# Side-chain changes in a minibinder against FliK

The target is the flagellar hook-length control protein FliK from an unclassified Desulfosporosinus, possibly a single domain of it.

Target sequence: MAFLTTGLIDNTPVLGVRPSATFQIRISNDDLVIPGTVEITGIRLIGDTLRDTYVLELFAIPANTAVVRNYTADFDAFEFQFITAGTIEISAWGKDAAGNLVAAQRVLAEELNPIV

Starting binder sequence: MKKYLVEMRFKIDKKDYKKYRNLSKDEAYHVGGFILENEEYAEKVFELHKEILRKFAERHKEIKKMRLVARLYEIDENGKEKLLDELDIKVKRQ

Here is the predicted structure of the unmutated complex.
């Protein structure tokens, strides 16, 4: 079982426009036989200080299967946390309003920090 | 040859459920039922389900009412289900 976070991601508007409109999370179960499980917690900041949970999902992922989740990122800062069971890899990307990937808000699997 | 059903469900307070619209239906969220033909794999998945449900309850103390269930069944050649073990966490907080 792993407990992982992106940490807080800055999404403050640049010239009146947020870098990301949505945050896309891709989850892969690399085990060929054994199902996995993921809890997703999405957190936003209100007024730069107050943490507010706005996403909570818990679901199983069949063996050798990938899923995608898309969440609004319409906040000045947000963070995603994951609890995984099984052979689960997670990556995530910010996407702008036109649906383009925002490279500055890419979180690769090796960039997710363990939470003890 | 025997088969095994591994099941996980949870239900949270209706107010919290509406806050997190991506959860499934009002009364219960059924995470999944998996039929596995290997007992060791089925037991491993069941242990993982129990662990993640315990962690969920610990992490979300702000949720006043929840029920978290993991079950392991044996299914014989006739399709008859026998409950082998379960975790059933019932929480009511003030």
């Amino acid at each position: 079982m792993a407990f992982l976070t992106t940490g807080l991601i800055d999404n403050t508007p640049v010239l009146g426009v947020r870098p990301s409109a949505t945050f896309q999370i891709r989850i892969s179960n690399d085990d060929l036989v054994i199902p996995g499980t993921v809890e997703i917690t999405g957190i936003r900041l209100i007024g730069d200080t107050l943490r507010d949970t706005y996403v909570l999902e818990l679901f199983a992922i069949p063996a050798n299967t990938a899923v995608v989740r898309n969440y609004t990122a319409d906040f000045d800062a947000f963070e995603f946390q994951f609890i995984t069971a099984g052979t689960i890899e997670i990556s995530a990307w910010g996407k702008d309003a036109a649906g383009n990937l925002v490279a500055a808000q890419r979180v690769l699997a090796e960039e997710l920090n363990p939470i003890v | 040859m025997k088969k095994y059903l591994v099941e996980m469900r949870f239900k949270i307070d209706k107010k919290d459920y509406k806050k997190y619209r991506n959860l499934s239906k009002d009364e219960a969220y059924h995470v999944g039922g998996f039929i596995l033909e290997n007992e060791e794999y089925a037991e491993k998945v069941f242990e993982l389900h129990k662990e993640i449900l315990r962690k969920f309850a610990e992490r979300h103390k702000e949720i006043k009412k929840m029920r978290l269930v993991a079950r392991l069944y044996e299914i014989d050649e006739n399709g008859k289900e026998k409950l082998l073990d379960e975790l059933d966490i019932k929480v009511k907080r003030q």

All structures and binding outcomes here are computed predictions, untested by experiment.

## Side chains facing target L58

Trial 1 changes F to S at position 10, in the binder's first strand, and is predicted to leave binding about as it is. The F ring rests against target L58, which the small S hardly reaches, so this contact appears to contribute little. The starting sequence remains the working design.

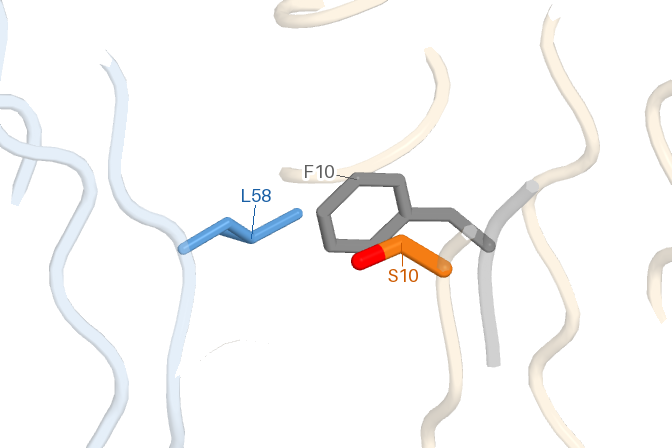
F to S at position 10 near target L58, with the old side chain in gray, the new one in orange and target residues in blue. Dashes in these pictures mark polar contacts in a single prediction; the text follows the consensus of the predictions, so the two can differ.

In trial 2, predicted affinity after I to L at position 52, in the second helix, is lower. Binder I52 lies against target M1, T37, L58 and I83, whereas the variant cannot be placed on the target with confidence. Both side chains are hydrophobic and equal in size, so the site may depend on where the chain branches. I52 stays.

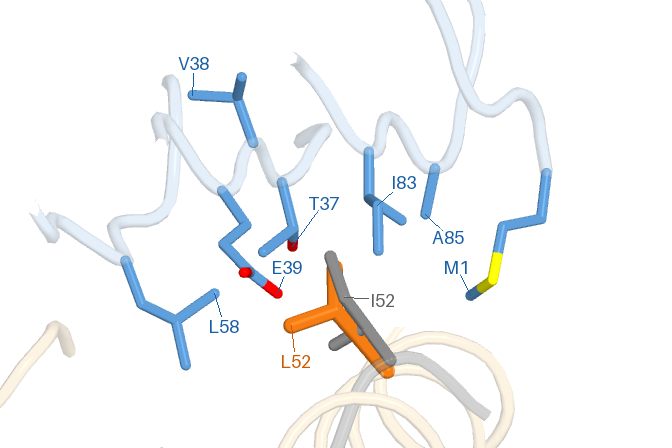
I to L at position 52, with target M1, T37, V38, E39, L58, I83 and A85.

## The contacts around target Y54 and E39

Trial 3 tests R to E at loop position 21, and its predicted affinity comes out ahead of the working design's. R21 has no stable contact with the target. E21 pairs backbone to backbone with target Y54, lies against Y71 and T72, and hydrogen-bonds to both the backbone and side chain of T72. Elsewhere, binder M8, N22 and H60 gain contact with target L58, Y71 and T41, respectively. The shorter, acidic side chain may let the loop settle along the target strand. The change is carried forward.

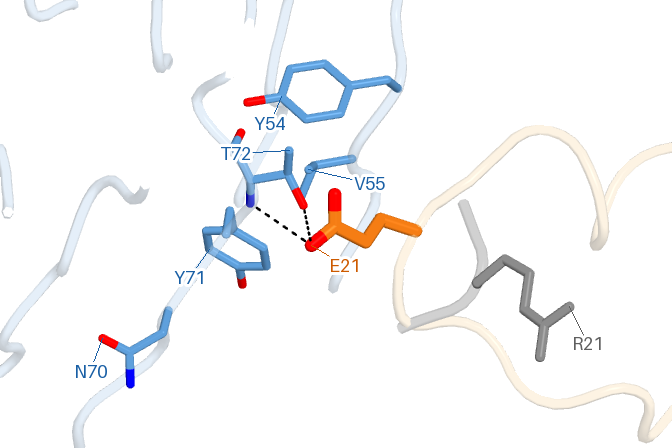
R to E at position 21, with the old binder overlaid on the new pose beside target Y54, V55, N70, Y71 and T72.

In trial 4, the modeled complex suggests that R to K at position 59, late in the second helix, tightens binding. K preserves the salt bridge to target E39, the hydrogen bonds to T41 and Q81, and the contact with I83, and it also packs against E39. Its slimmer tip probably delivers the same positive charge with a closer fit. K59 joins the working design.

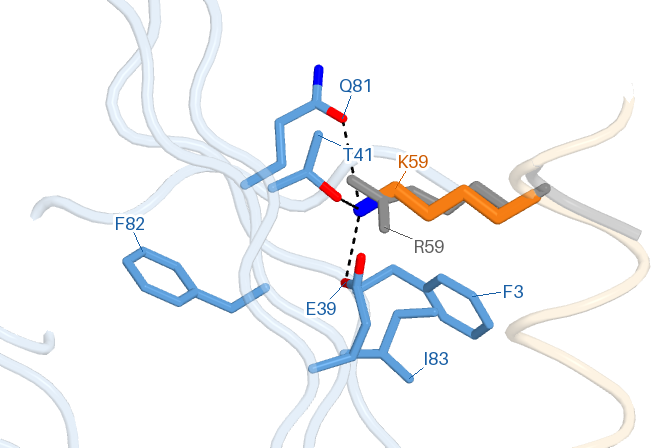
R to K at position 59, with target F3, E39, T41, Q81 and I83.

In trial 5, predicted binding with N to A at loop position 22 worsens. N22 hydrogen-bonds to the backbone of target L56 and lies against E57 and Y71, while A only grazes L56 and E57. Binder K59 also stops packing against target E39, although binder H30 gains contacts with L58 and F59. Removing the amide plausibly loosens the loop, and N22 is retained.

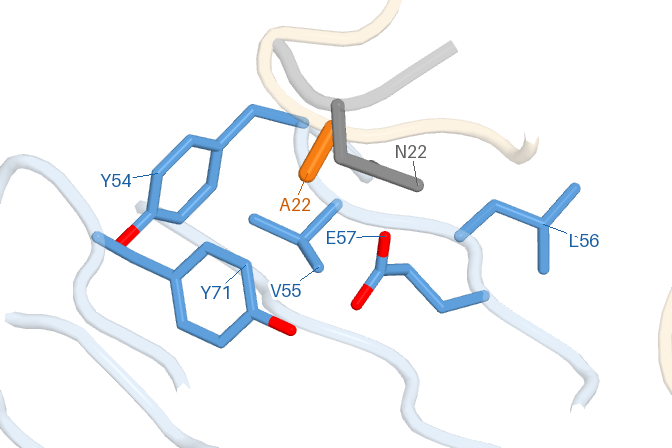
N to A at position 22, with target Y54, V55, L56, E57 and Y71.

## The second helix and surrounding strands and loops

Trial 6 changes H to L at position 49, in the second helix, and is predicted to weaken binding. H49 only brushes target T37 and A60, and L only brushes T37. Binder L36 gains contact with target P35, but binder I52 loses V38 and L58, and binder K55 loses M1. The H ring may therefore matter indirectly, by helping to seat the helix. The change is dropped.

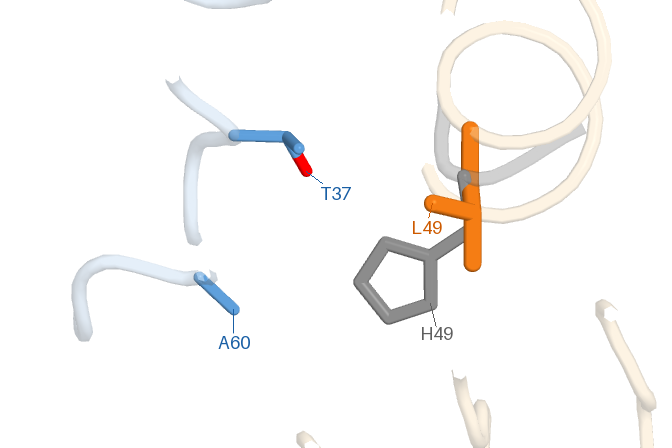
H to L at position 49, with target T37 and A60.

Trial 7 combines F to Y at position 10, V to T at 31, F to E at 34 and E to L at 51, and predicted affinity turns out lower. Y10 still meets target L58, and L51 in the second helix still meets M1. In the second strand, T31 loses the close contact V makes with target F59, while E34 keeps P35 and P62 but gives up A60 and I61. Polar groups probably suit this hydrophobic patch poorly, though no single change can be blamed. None is kept.

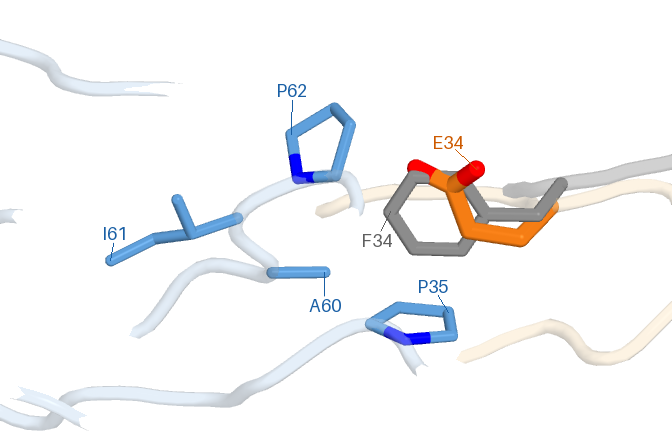
F to E at position 34, with target P35, A60, I61 and P62.

In trial 8, the variant with L to V at loop position 23 comes out about even in predicted affinity. L23 scarcely reaches target L56, whereas V23 lies against E57 and R69 and hydrogen-bonds to E57 through its backbone. These added contacts bring no clear benefit, so L23 stays.

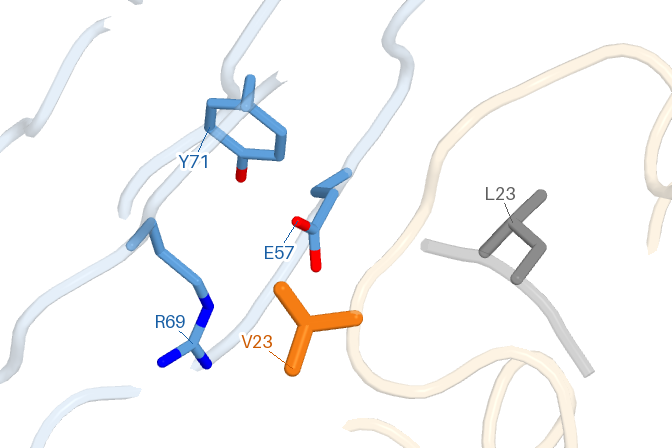
L to V at position 23, with the old binder overlaid on the new pose beside target E57, R69 and Y71.

Trial 9 brings together K to R at position 19, V to N at 45, E to F at 51 and K to V at 55, and the modeled complex suggests looser binding. Position 19, in the first helix, stays marginal to target D52, T53 and Y54. In the second helix, N45 adds a hydrogen bond to the backbone of target P35, F51 keeps M1, and V55 keeps F3 while trading M1 for I83. Binder H49 gains a hydrogen bond to target T37, but binder K59 no longer packs against E39 or I83. A shift of the helix could be responsible, and the set is discarded.

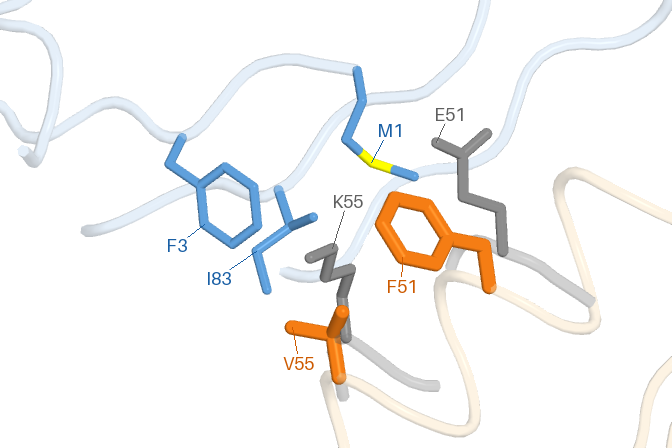
K to V at position 55 and E to F at position 51, with target M1, F3 and I83.

In trial 10, predicted binding with F to A at position 34, H to Q at 49, L to F at 53 and K to L at 59 worsens sharply. A34 holds only target P35, losing A60, I61 and P62. Uncharged L59 keeps I83 but forfeits the E39 salt bridge and the hydrogen bonds to T41 and Q81. In the same helix, Q49 hydrogen-bonds to target T37 and F53 reaches L58, while binder I52 and F56 lose L58. The missing ring and charge are likely contributors, though neither is tested alone. The working design is unchanged.

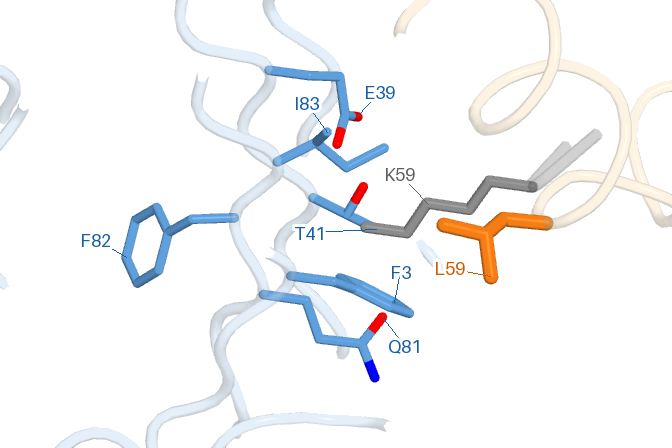
K to L at position 59, with target F3, E39, T41, Q81 and I83.

Trial 11 changes H to Y at position 60, just past the second helix, and is predicted to weaken binding greatly. Y preserves the hydrogen bonds to target E39 and T41 and the contact with L56, but it packs against E39 instead of T41, and binder K59 loses I83. The larger ring may crowd this polar cluster, although such modest differences do not explain so large an effect. H60 stays.

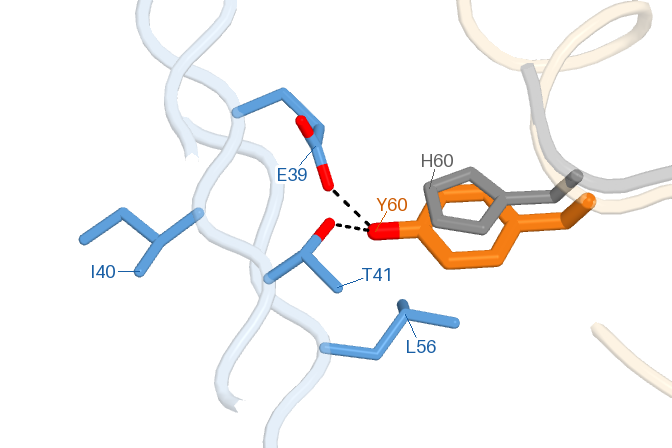
H to Y at position 60, with target E39, I40, T41 and L56.

In trial 12, predicted affinity following I to M at position 12, D to P at 26, V to A at 45 and E to K at 81 is higher. Positions 12 (first strand), 26 (a loop) and 81 (fourth strand) have no lasting target contact before or after. A45, like V, rests on target P35. Binder L36 now meets P35 too, and binder L48 gains contact with G86 and a backbone hydrogen bond to T37, while binder M8 loses T37 and I52 loses M1. The smaller A may let the helix approach more closely, and P may stiffen its loop, but the credit cannot be divided. All four changes are carried forward.

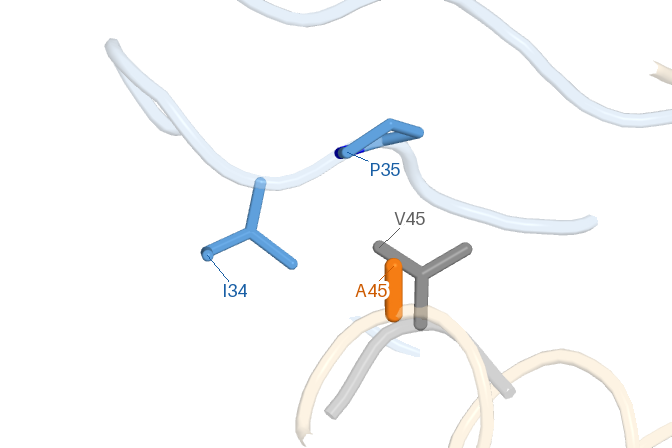
V to A at position 45, with target I34 and P35.

Trial 13 tests F to I at position 10, L to I at 36, L to R at 48 and I to A at 63, and its predicted affinity falls far behind the working design's. Beforehand, F10 meets target L58, L36 in the second strand meets P35, L48 lies on A85 and G86, and loop residue I63 grazes L56. The variant has no reliably predicted position on the target. A long, charged R may fit poorly against small nonpolar residues, but any of the changes could contribute. All are dropped.

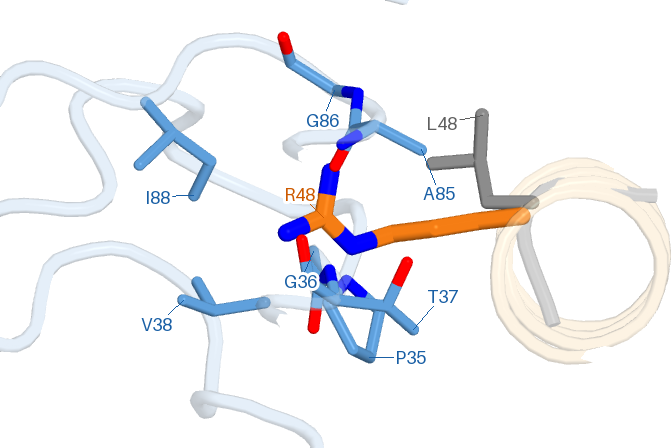
L to R at position 48, with the variant overlaid on the earlier pose beside target P35, G36, T37, A85 and G86.

In trial 14, the model suggests that L to K at position 36, H to R at 49, E to K at 51 and A to S at 70 together loosen binding greatly. L36, H49 and E51 rest on target P35, T37 and M1, respectively, while A70 in the third strand has no regular contact. The variant's placement is too uncertain to assign new contacts. Added positive charge may be unwelcome on this largely uncharged surface, and the set is not adopted.

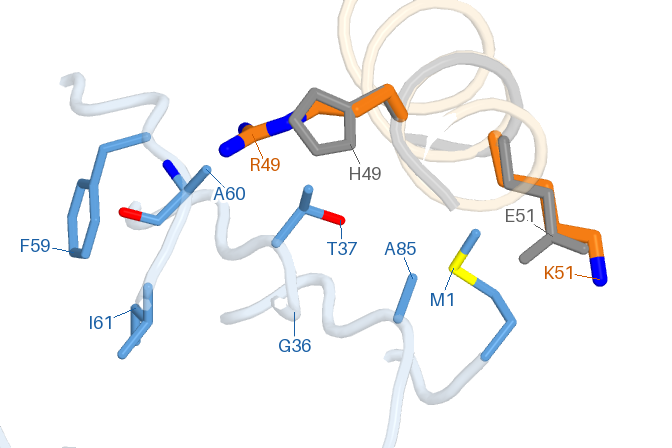
H to R at position 49 and E to K at position 51, with the variant overlaid on the earlier pose beside target M1, G36, T37, A60 and A85.

## The first helix, adjoining loop and second strand

In trial 15, predicted binding with K to E at position 14, in the first helix, holds roughly steady. Neither side chain makes a stable target contact, which probably explains why reversing the charge matters little. K14 stays.

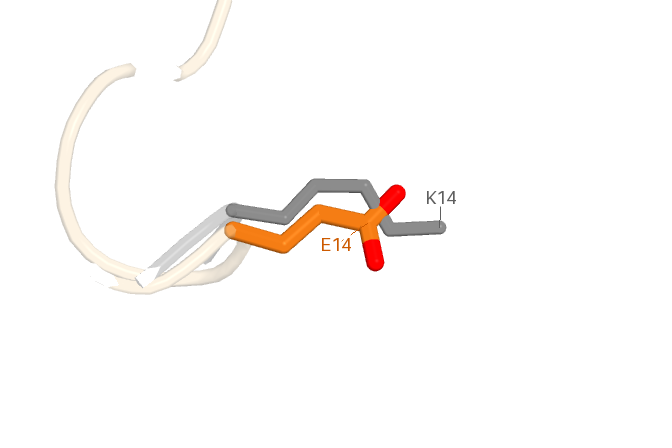
K to E at position 14, with no target residue near enough to draw.

Trial 16 changes H to E at loop position 30 and is predicted to leave binding much the same. Neither residue engages the target consistently. Binder N22 loses its hydrogen bond to target L56 and its contact with E57, so those interactions alone may not account for the value of N22. H30 is retained.

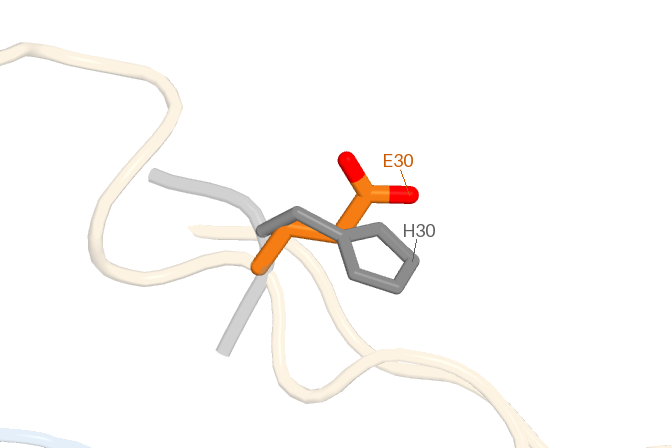
H to E at position 30, with no target residue near enough to draw.

In trial 17, predicted affinity following E to F at position 21, V to F at 31, F to H at 34 and Y to F at 41 is far lower. In the working design, E21 hydrogen-bonds to target Y54 and T72, V31 meets F59, F34 covers P35 and A60 through P62, and Y41 in the second helix lies on V33 and I34. No dependable arrangement emerges for the variant. The loop and the hydrophobic patch may both be disturbed, but the cause is unresolved. None of the changes is kept.

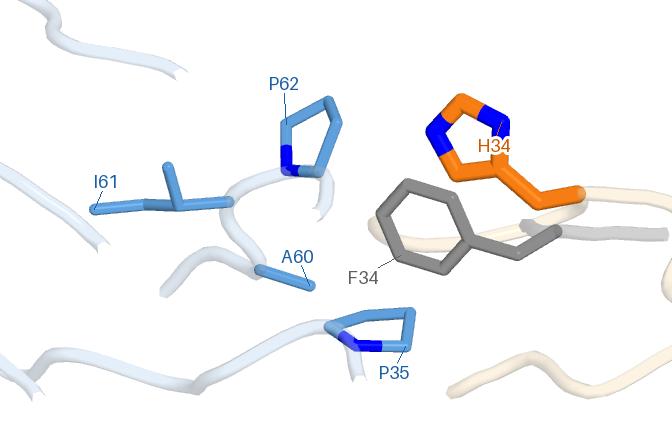
F to H at position 34, with the variant overlaid on the earlier pose beside target P35, A60, I61 and P62.

In trial 18, the variant with L to K at loop position 23 is about level with the working design in predicted affinity. Where L hardly touches target L56, K lies against E57, R69 and Y71, and hydrogen-bonds to E57 through its own backbone and to the backbone of N70. Binder S24 also bonds to target E57, while binder K59 stops packing against E39. As with V here, a longer list of contacts brings no clear gain, and L23 stays.

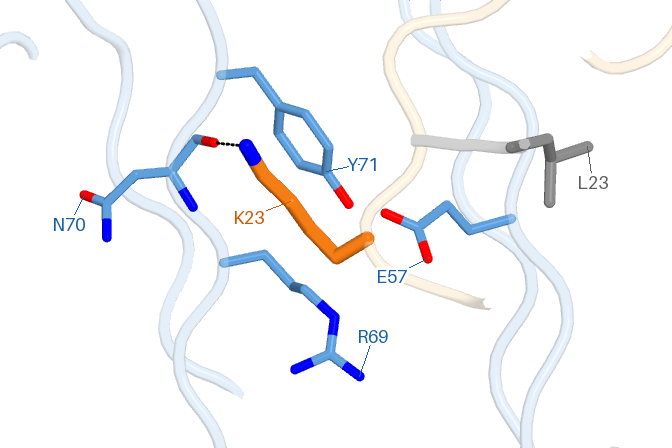
L to K at position 23, with the old binder overlaid on the new pose beside target E57, R69, N70 and Y71.

## The overall interface

The best design is the one from trial 12, carrying M12, E21, P26, A45, K59 and K81. Its interface is modeled with confidence, and its predicted binding is far better than that of the starting binder.

Final binder sequence: MKKYLVEMRFKMDKKDYKKYENLSKPEAYHVGGFILENEEYAEKAFELHKEILRKFAEKHKEIKKMRLVARLYEIDENGKKKLLDELDIKVKRQ

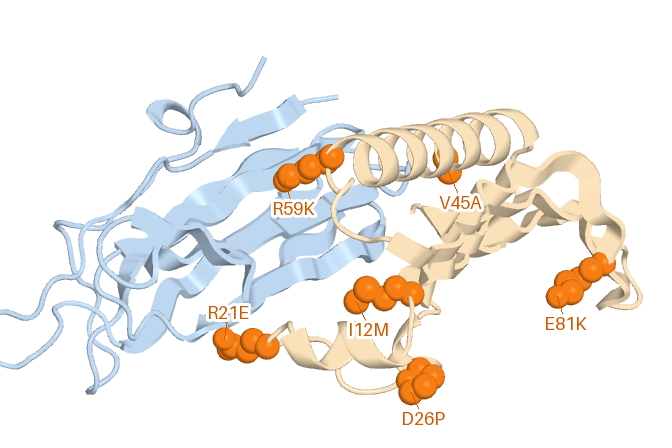
The final complex, with the target in pale blue, the binder in pale orange and the side chains that differ from the start as orange spheres.

The predictions favor a hydrophobic center bordered by well-fitted polar groups. Binder I52 and F56 cover the surface around target L58, with I preferred to L at position 52 and H preferred to L at nearby 49. At one border, they favor positively charged K59 and compact H60 against target E39 and T41. At another, they favor E21 against target Y54 and T72, with N22 beside it.

Evidence from grouped changes is less certain. It points to nonpolar side chains at binder positions 31, 34, 36 and 48, including a large ring at 34, and is consistent with a small residue at 45 against target P35. Binder positions 10, 14, 23 and 30 tolerate the single changes tried.

The predictions argue against enlarging H60 to Y and, more tentatively, against removing the charge at binder position 59 or placing charged groups against target P35, T37 and A85. They favor judging the fit as a whole, since a new hydrogen bond often comes without better predicted binding.